A helical minibinder against a cyprinid IGFBP N-terminal domain

The starting design was a 93-residue minibinder that laid its second and third helices against a largely loop-built surface of the target, an IGFBP N-terminal domain-containing protein from Cyprinidae. All structures and outcomes here were computed, and none was confirmed by experiment.

Target sequence: MLSIPEPIAPEPYNRTQYCQWPCKCPKTPPTCPPGVSLIMDGCDCCRACAKQVGEVCNEKENCDHHCGLYCDYSADKPRYEKGVCA

Starting binder sequence: NKKRIIKRLFRQLKYIIRIVKILEKLIKKISSKYKKILRRELRQLIHKVKTLRRKIIRFAKSKDSKHELHQVKRLYIFILEEIIELFRLVKAQ

Here is the predicted structure of the unmutated complex.
């Protein structure tokens, strides 16, 4: 006897969700090391110290664009969810 | 050239909002025990779309707009991938 397929349970997103709302920010912004910019995060939620060359970046944790760095996602196959600042 | 990019970005945003409204209607019709989880994921997607709108506006107003345009492009891709995944999950219900 053929059975009717069960509805597929929604798995938790198999994509990492770096941004969550509502925003939960520290009362004061972090103190950044010399040469590291304080930037608004990619979620437009909180101020954070920008990632530097060679560091891991994502939709929330952005690279220091004041130093000309951008997040290179090319190595994170197949999801392209995180990158390296370059 | 920037004015044309801005017009295209707002047109794309309009289409995204229409698609999200379709998803909202589809999720309301779900009777399974997974409705609550899908509504939570939709709420997070809506916040991400609102963030995209703010970034487009910031790009439009900015003198040095390279960073904001990069952010807009990446966020647009993330939103499309989440829309596709939500449709797949809703269809499975």
């Amino acid at each position: 006897m053929l059975s009717i397929p069960e509805p597929i349970a929604p798995e938790p997103y198999n994509r990492t969700q770096y941004c969550q709302w509502p925003c939960k920010c520290p009362k004061t912004p972090p103190t950044c090391p010399p040469g590291v910019s304080l930037i608004m995060d990619g979620c437009d939620c909180c101020r954070a110290c920008a990632k530097q060359v060679g560091e891991v970046c994502n939709e929330k944790e952005n690279c220091d664009h004041h130093c000309g760095l951008y997040c290179d996602y090319s190595a994170d196959k197949p999801r392209y969810e995180k990158g390296v600042c370059a | 050239n920037k004015k044309r990019i801005i017009k295209r970005l707002f047109r794309q945003l309009k289409y995204i909002i229409r698609i999200v409204k379709i998803l909202e209607k589809l999720i309301k019709k779900i009777s399974s025990k997974y409705k609550k989880i899908l509504r939570r994921e939709l709420r997070q997607l809506i916040h991400k779309v609102k963030t995209l709108r703010r970034k487009i506006i910031r790009f439009a107003k900015s003198k040095d707009s390279k960073h904001e345009l990069h952010q807009v492009k990446r966020l647009y891709i993330f939103i499309l991938e989440e829309i596709i995944e939500l449709f797949r999950l809703v269809k499975a219900q």

On the binder's helix 2, Q44, H47 and K48 gathered around the target's W21, while R54, K55 and R58 formed salt bridges with the target's D44. Helix 3 ran from binder H67, beside the target's H65, past binder F78, on the target's E59 and Y73, to an acidic patch of E81, E82 and E85 facing the target's Y13, R15 and Q17. Each variant was made from the best design up to that point, the incumbent, and judged against it.

1. For binding to the target, K to H at position 48 was predicted to be severely detrimental. From helix 2, the lysine had hydrogen-bonded to the target's Q17, lain against W21 and paired with E59. With histidine, the binder could not be placed reliably. A shorter, mostly uncharged side chain probably cannot both cover the tryptophan and reach the glutamate with a positive charge.

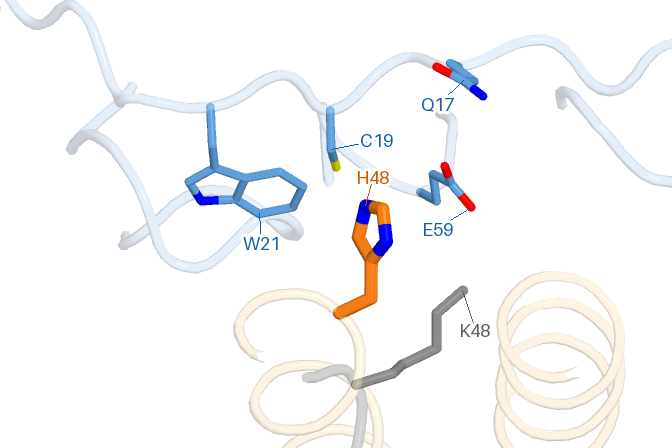
K to H at binder position 48 near target Q17, W21 and E59, with the old side chain in gray, the new one in orange and target residues in blue. Here and below, any dashes link polar atoms that lie close in one sampled model; the discussion ignores those that don't recur across predictions.

2. Where H to T at position 67 was made, the binder's predicted affinity fell steeply. This helix 3 histidine had both rested on and hydrogen-bonded to the target's H65, and the threonine variant had no trustworthy pose. Threonine keeps a polar group, but it likely lacks the reach and flat face needed to meet that ring.

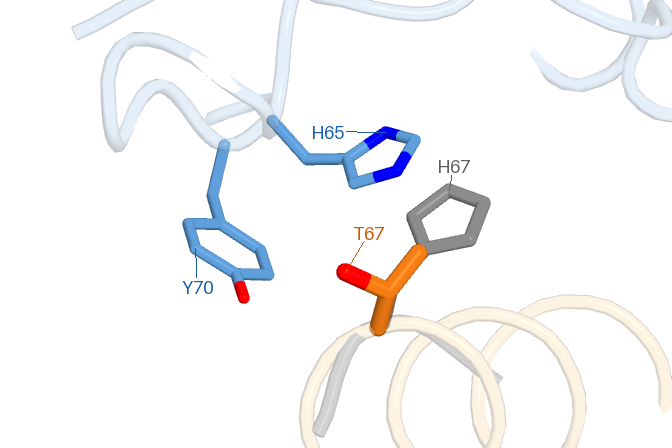
H to T at position 67, laid onto the earlier design's pose, with target H65 and Y70.

3. Against the target, the form with K to V at position 48 was predicted to perform far worse than the incumbent. Again no convincing complex emerged. Valine is hydrophobic, but it is short and offers nothing to the target's Q17 or E59. Together with the histidine result, this suggested that the site depends on lysine's long chain and charged tip.

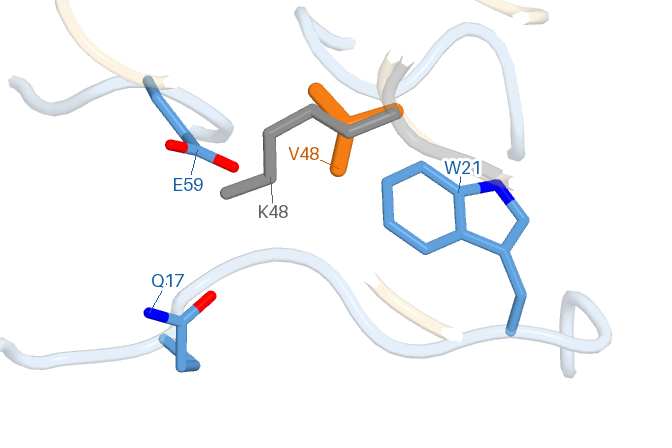
K to V at position 48, superimposed on the earlier design's pose, with target Q17, W21 and E59.

4. The computed effect of K to R at position 55 on binding was a reduction. The helix 2 lysine had formed a salt bridge with the target's D44 and a hydrogen bond to the backbone of G42. Arginine bonded to the backbones of D41 and G42 but gave up the salt bridge. Positive charge alone was apparently not enough, and lysine may simply put it at a better distance from the aspartate.

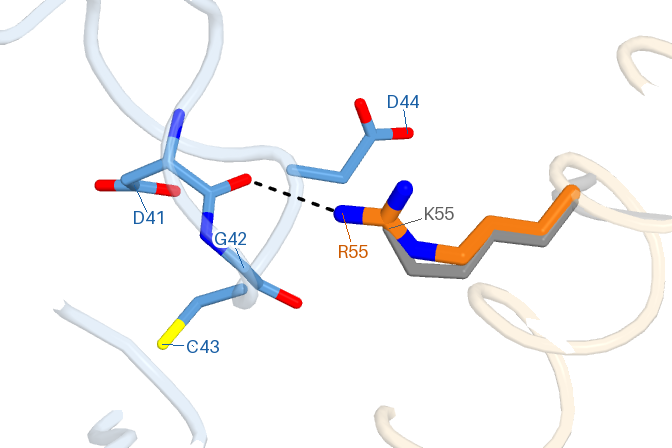
K to R at position 55, with the target segment from D41 to D44.

5. For binding to the target, H to Y at position 67 was predicted to be beneficial. Tyrosine stayed against the target's H65 without the histidine's hydrogen bond, which suggested that an aromatic face, absent in threonine, mattered more than that bond. Distant contacts shifted too. Binder E82 gained a hydrogen bond to target Y13, and binder E85 bonded to the backbone of N14 and met R15, while binder Y34 and L89 left A9 and P10, respectively. This variant became the incumbent, and Y67 was carried forward.

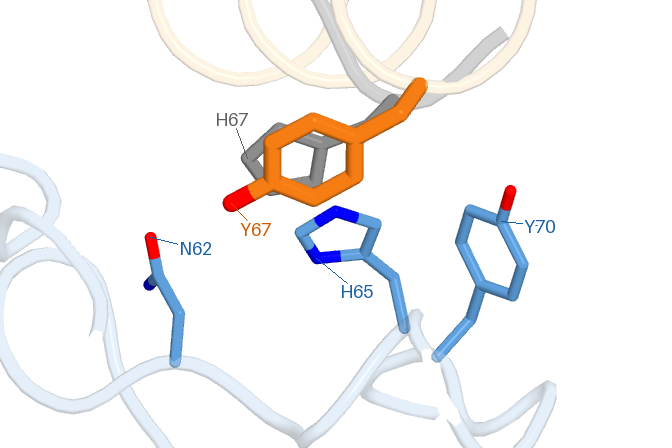
H to Y at position 67, with target N62, H65 and Y70.

6. Where E to R at position 41 was made, predicted affinity was essentially preserved. The helix 2 glutamate had leaned on the target's Y13, whereas arginine only grazed P12 and Y13. Binder E82 and E85 lost their new hydrogen bonds, though E82 also moved away from the like charge of target E59. Tolerance of a charge reversal suggested that the charge at position 41 mattered little. The mutation was not kept.

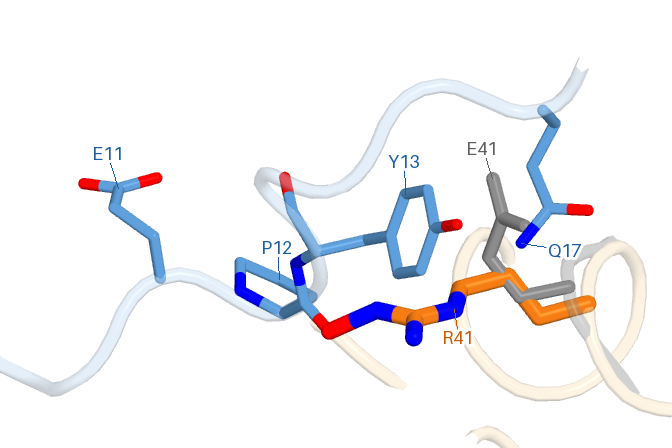
E to R at position 41, with target E11, P12, Y13 and Q17.

7. The form combining Y to G at position 34, I to M at position 37 and K to L at position 48 was predicted to bind far worse than the incumbent. Binder Y34 and I37 had both sat on the target's P12, and the variant could not be docked with confidence. Glycine removes a ring and tends to loosen a helix, while leucine cannot replace lysine's polar bonds to target Q17 and E59. The earlier results made position 48 a suspect, but the mutations were not separated.

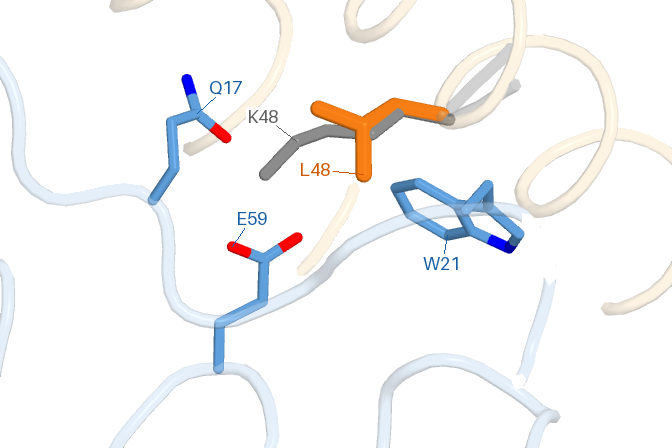
K to L at position 48, laid onto the earlier design's pose, with target Q17, W21 and E59.

8. The modelled effect on binding of K to F at position 48, R to H at position 58 and E to T at position 85 was a large reduction. The binder's placement became uncertain. The original residues had supplied salt bridges to the target's E59 and D44 and, from position 85, contacts along Y13 to R15. Phenylalanine might suit the target's W21, but the variant shed positive charge opposite both acidic residues, a plausible cost.

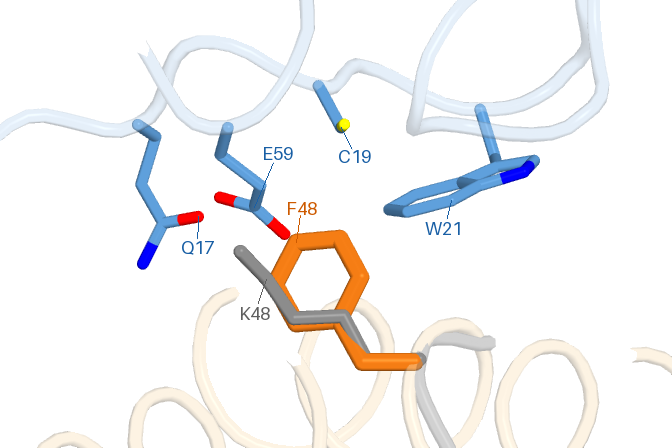
K to F at position 48, superimposed on the earlier design's pose, with target Q17, C19, W21 and E59.

9. For binding to the target, E to I at position 41, Y to D at position 67 and E to D at position 85 were together predicted to be strongly detrimental. No dependable pose was found. Aspartate at 67 removed the ring that met the target's H65, recalling the threonine variant. The shorter acid at 85 may also have fallen short of the target's N14 backbone, and the isoleucine's effect beside target Y13 was unknown.

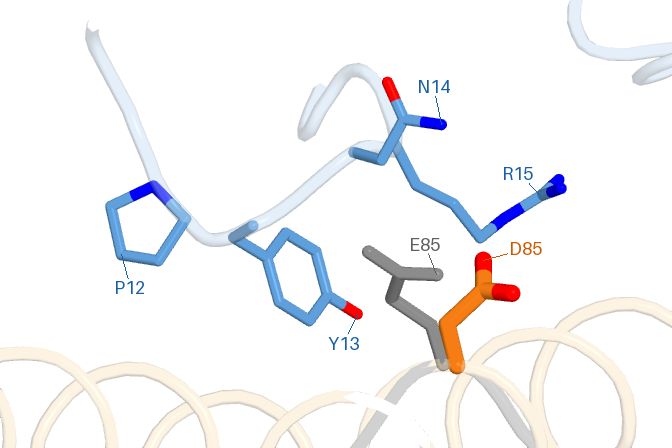
E to D at position 85, laid onto the earlier design's pose, with target P12, Y13, N14 and R15.

10. Where I to L at position 37, Q to E at position 44 and Y to K at position 67 were made, predicted affinity dropped sharply. The binding mode was left unresolved. Binder I37 had touched the target's P12, and Q44 had packed against W21 and hydrogen-bonded to its backbone. Glutamate has glutamine's shape but cannot normally donate a hydrogen bond. The ring at 67 was also gone again, so either change could have contributed.

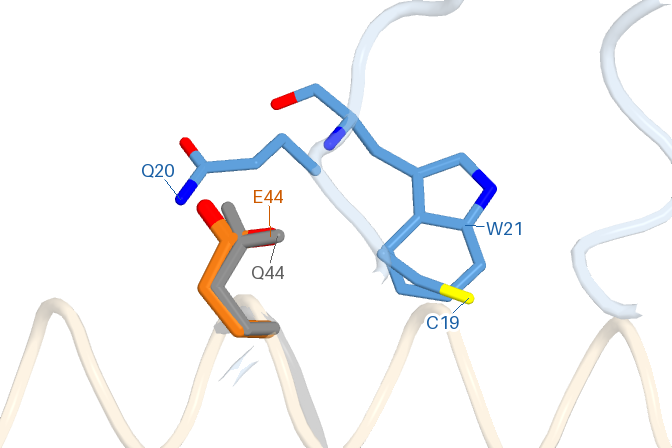
Q to E at position 44, overlaid on the earlier design's pose, with target C19, Q20 and W21.

11. The form carrying E to L at position 41, R to L at position 58 and R to K at position 74 was predicted to perform much worse than the incumbent. It too lacked a credible placement. Leucine at 58 could not continue the salt bridge to the target's D44. Lysine at 74 kept the charge but lacked the flat guanidinium group that can suit a ring such as the target's Y73. How the loss was shared among the mutations remained open.

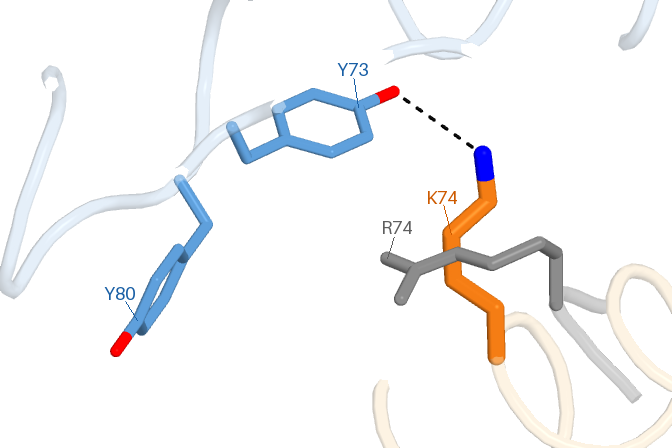
R to K at position 74, with target Y73 and Y80.

12. The computed effect on binding of Y to H at position 34, R to M at position 58 and R to S at position 88 was a large decrease. None of the new side chains kept a consistent hold on the target. The contact of Y34 with target P12 and the bridge from R58 to target D44 disappeared, while R88 had only skimmed the surface anyway. Binder K55 also lost its bond to the G42 backbone. New contacts from binder E41 to Q17 and A92 to P10 evidently did not make up for a looser grip on the D44 loop and the other losses.

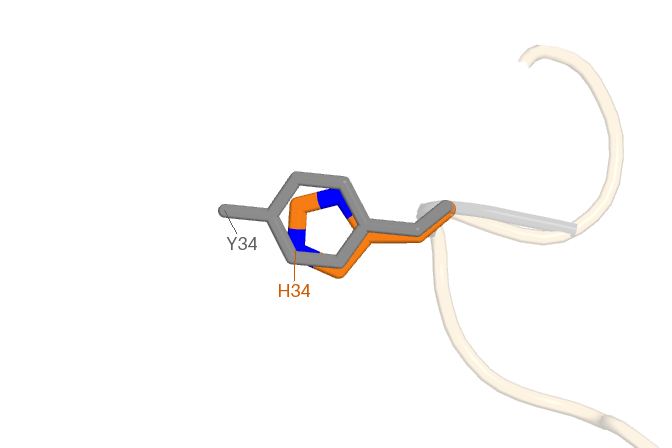
Y to H at position 34, with the old binder laid onto the new pose and no target residue near enough to draw.

13. For binding to the target, E to Y at position 41, Q to I at position 44 and E to W at position 85 were jointly predicted to be very unfavorable. Tyrosine only brushed the target around Y13, and isoleucine lost the backbone bond to W21. Tryptophan settled on target E11 and P12 instead of Y13 to R15. Binder S32 and Y34 picked up contacts near the target's N terminus, but E81 lost R15, and E82 and L86 lost interactions with Y13. The added hydrophobic bulk seemed a poor substitute for well-placed polar groups.

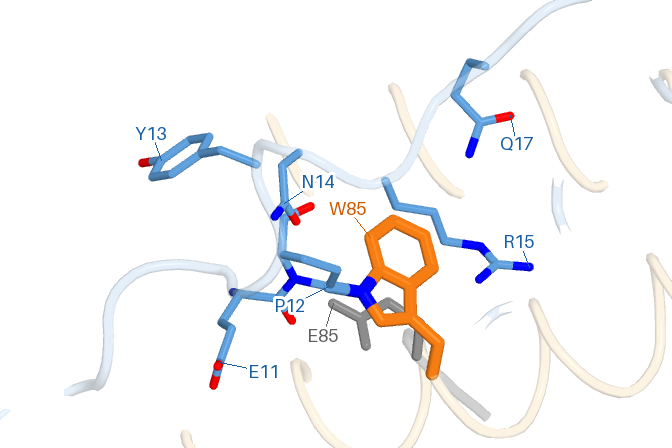
E to W at position 85, with target E11 to R15 and Q17.

14. Where R to Y at position 54 was made, predicted affinity declined. The helix 2 arginine had formed a salt bridge with the target's D44, which tyrosine scarcely reached. Elsewhere, binder R88 gained a bridge to target E11, while E82 lost its bond to Y13 and L89 left P12. As with position 55, the simplest reading was that each basic partner of D44 was useful even with its neighbors still present.

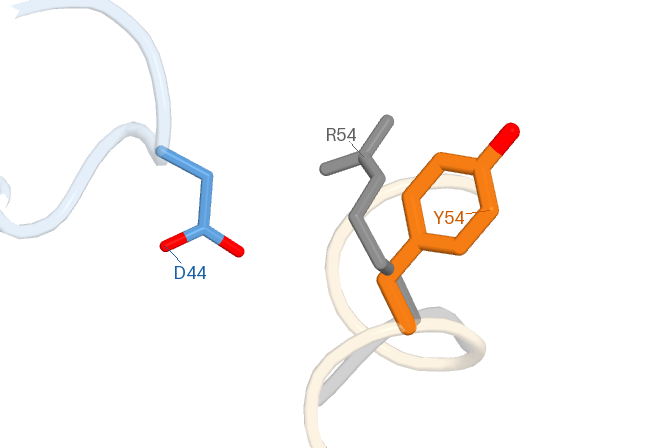
R to Y at position 54, with target D44.

15. The form with Q to A at position 44, E to L at position 82 and E to T at position 85 was predicted to bind worse than the incumbent. Alanine touched the target's Q17 in place of W21, leucine gave up the hydrogen bonds to Y13 and Q17, and threonine kept only the contact with Y13. Binder K48 also came off W21, and E81 off R15. Removing the acid at 82 ended a likely repulsion with target E59, but the lost polar contacts probably outweighed that relief.

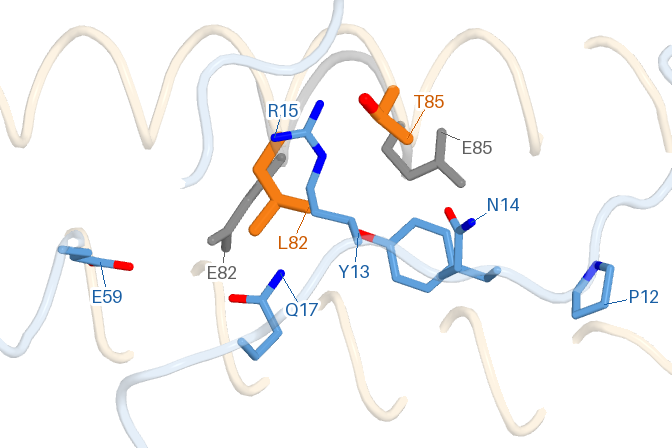
E to T at position 85 and E to L at position 82, with target Y13, N14, R15, Q17 and E59.

16. The modelled effect on binding of E to L at position 81, E to D at position 82 and K to A at position 91 was an improvement. Leucine still lay against the target's R15 and added Y80. Aspartate lost the hydrogen bond to Y13 but kept the one to Q17 and formed a salt bridge with R15, although it remained near E59. Position 91 had no lasting target contact before or after. Binder S32 and Y34 gained contacts along target P7 to A9, while E41 and L86 left Y13 and E85 left R15. Flanking R15 with a hydrophobic residue and a short acid may explain the gain, though no mutation was tested alone. All three were kept.

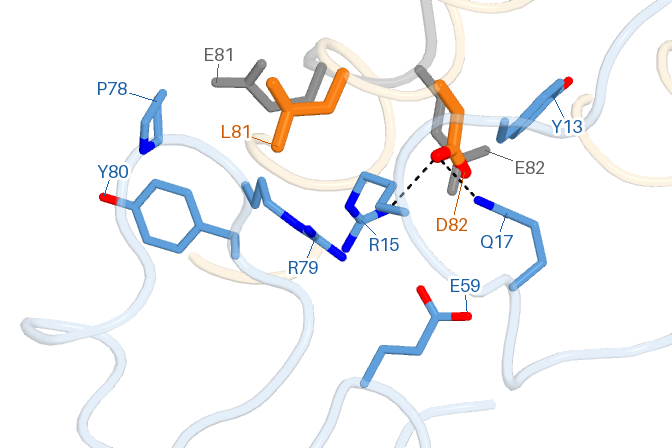
E to D at position 82 and E to L at position 81, with target Y13, R15, Q17, E59 and Y80.

Variant 16 was the best design overall, combining Y67, L81, D82 and A91. Its complex was confidently modelled, and it was predicted to bind far better than the starting design.

Final binder sequence: NKKRIIKRLFRQLKYIIRIVKILEKLIKKISSKYKKILRRELRQLIHKVKTLRRKIIRFAKSKDSKYELHQVKRLYIFILLDIIELFRLVAAQ

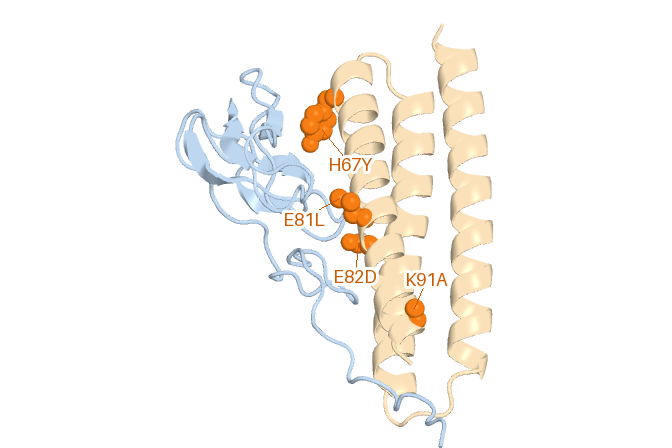
The whole final complex, with the target in pale blue, the binder in pale orange and the side chains that differ from the start as orange spheres.

On helix 2, the predictions favor lysine at binder position 48, spanning the target's Q17, W21 and E59, and the basic set of R54, K55 and R58 around target D44. They also lean toward glutamine at 44 for the W21 backbone and tyrosine at 34 for the target's proline-rich N terminus, although positions 34, 44 and 58 were only changed in combinations.

On helix 3, they favor an aromatic residue at 67, preferably tyrosine, against target H65 and Y70. Further along, the preferred arrangement has leucine at 81 against R15 and Y80, aspartate at 82 for R15 and Q17, and glutamate at 85 beside Y13 and N14. Binder R74 and F78 remained on target Y73, though neither was tested alone. The predictions argue against shortening or neutralizing K48, removing the ring at 67, giving up a salt bridge to D44 even through a conservative swap, and trading the hydrogen-bonding side chains at 44, 82 and 85 for hydrophobic ones.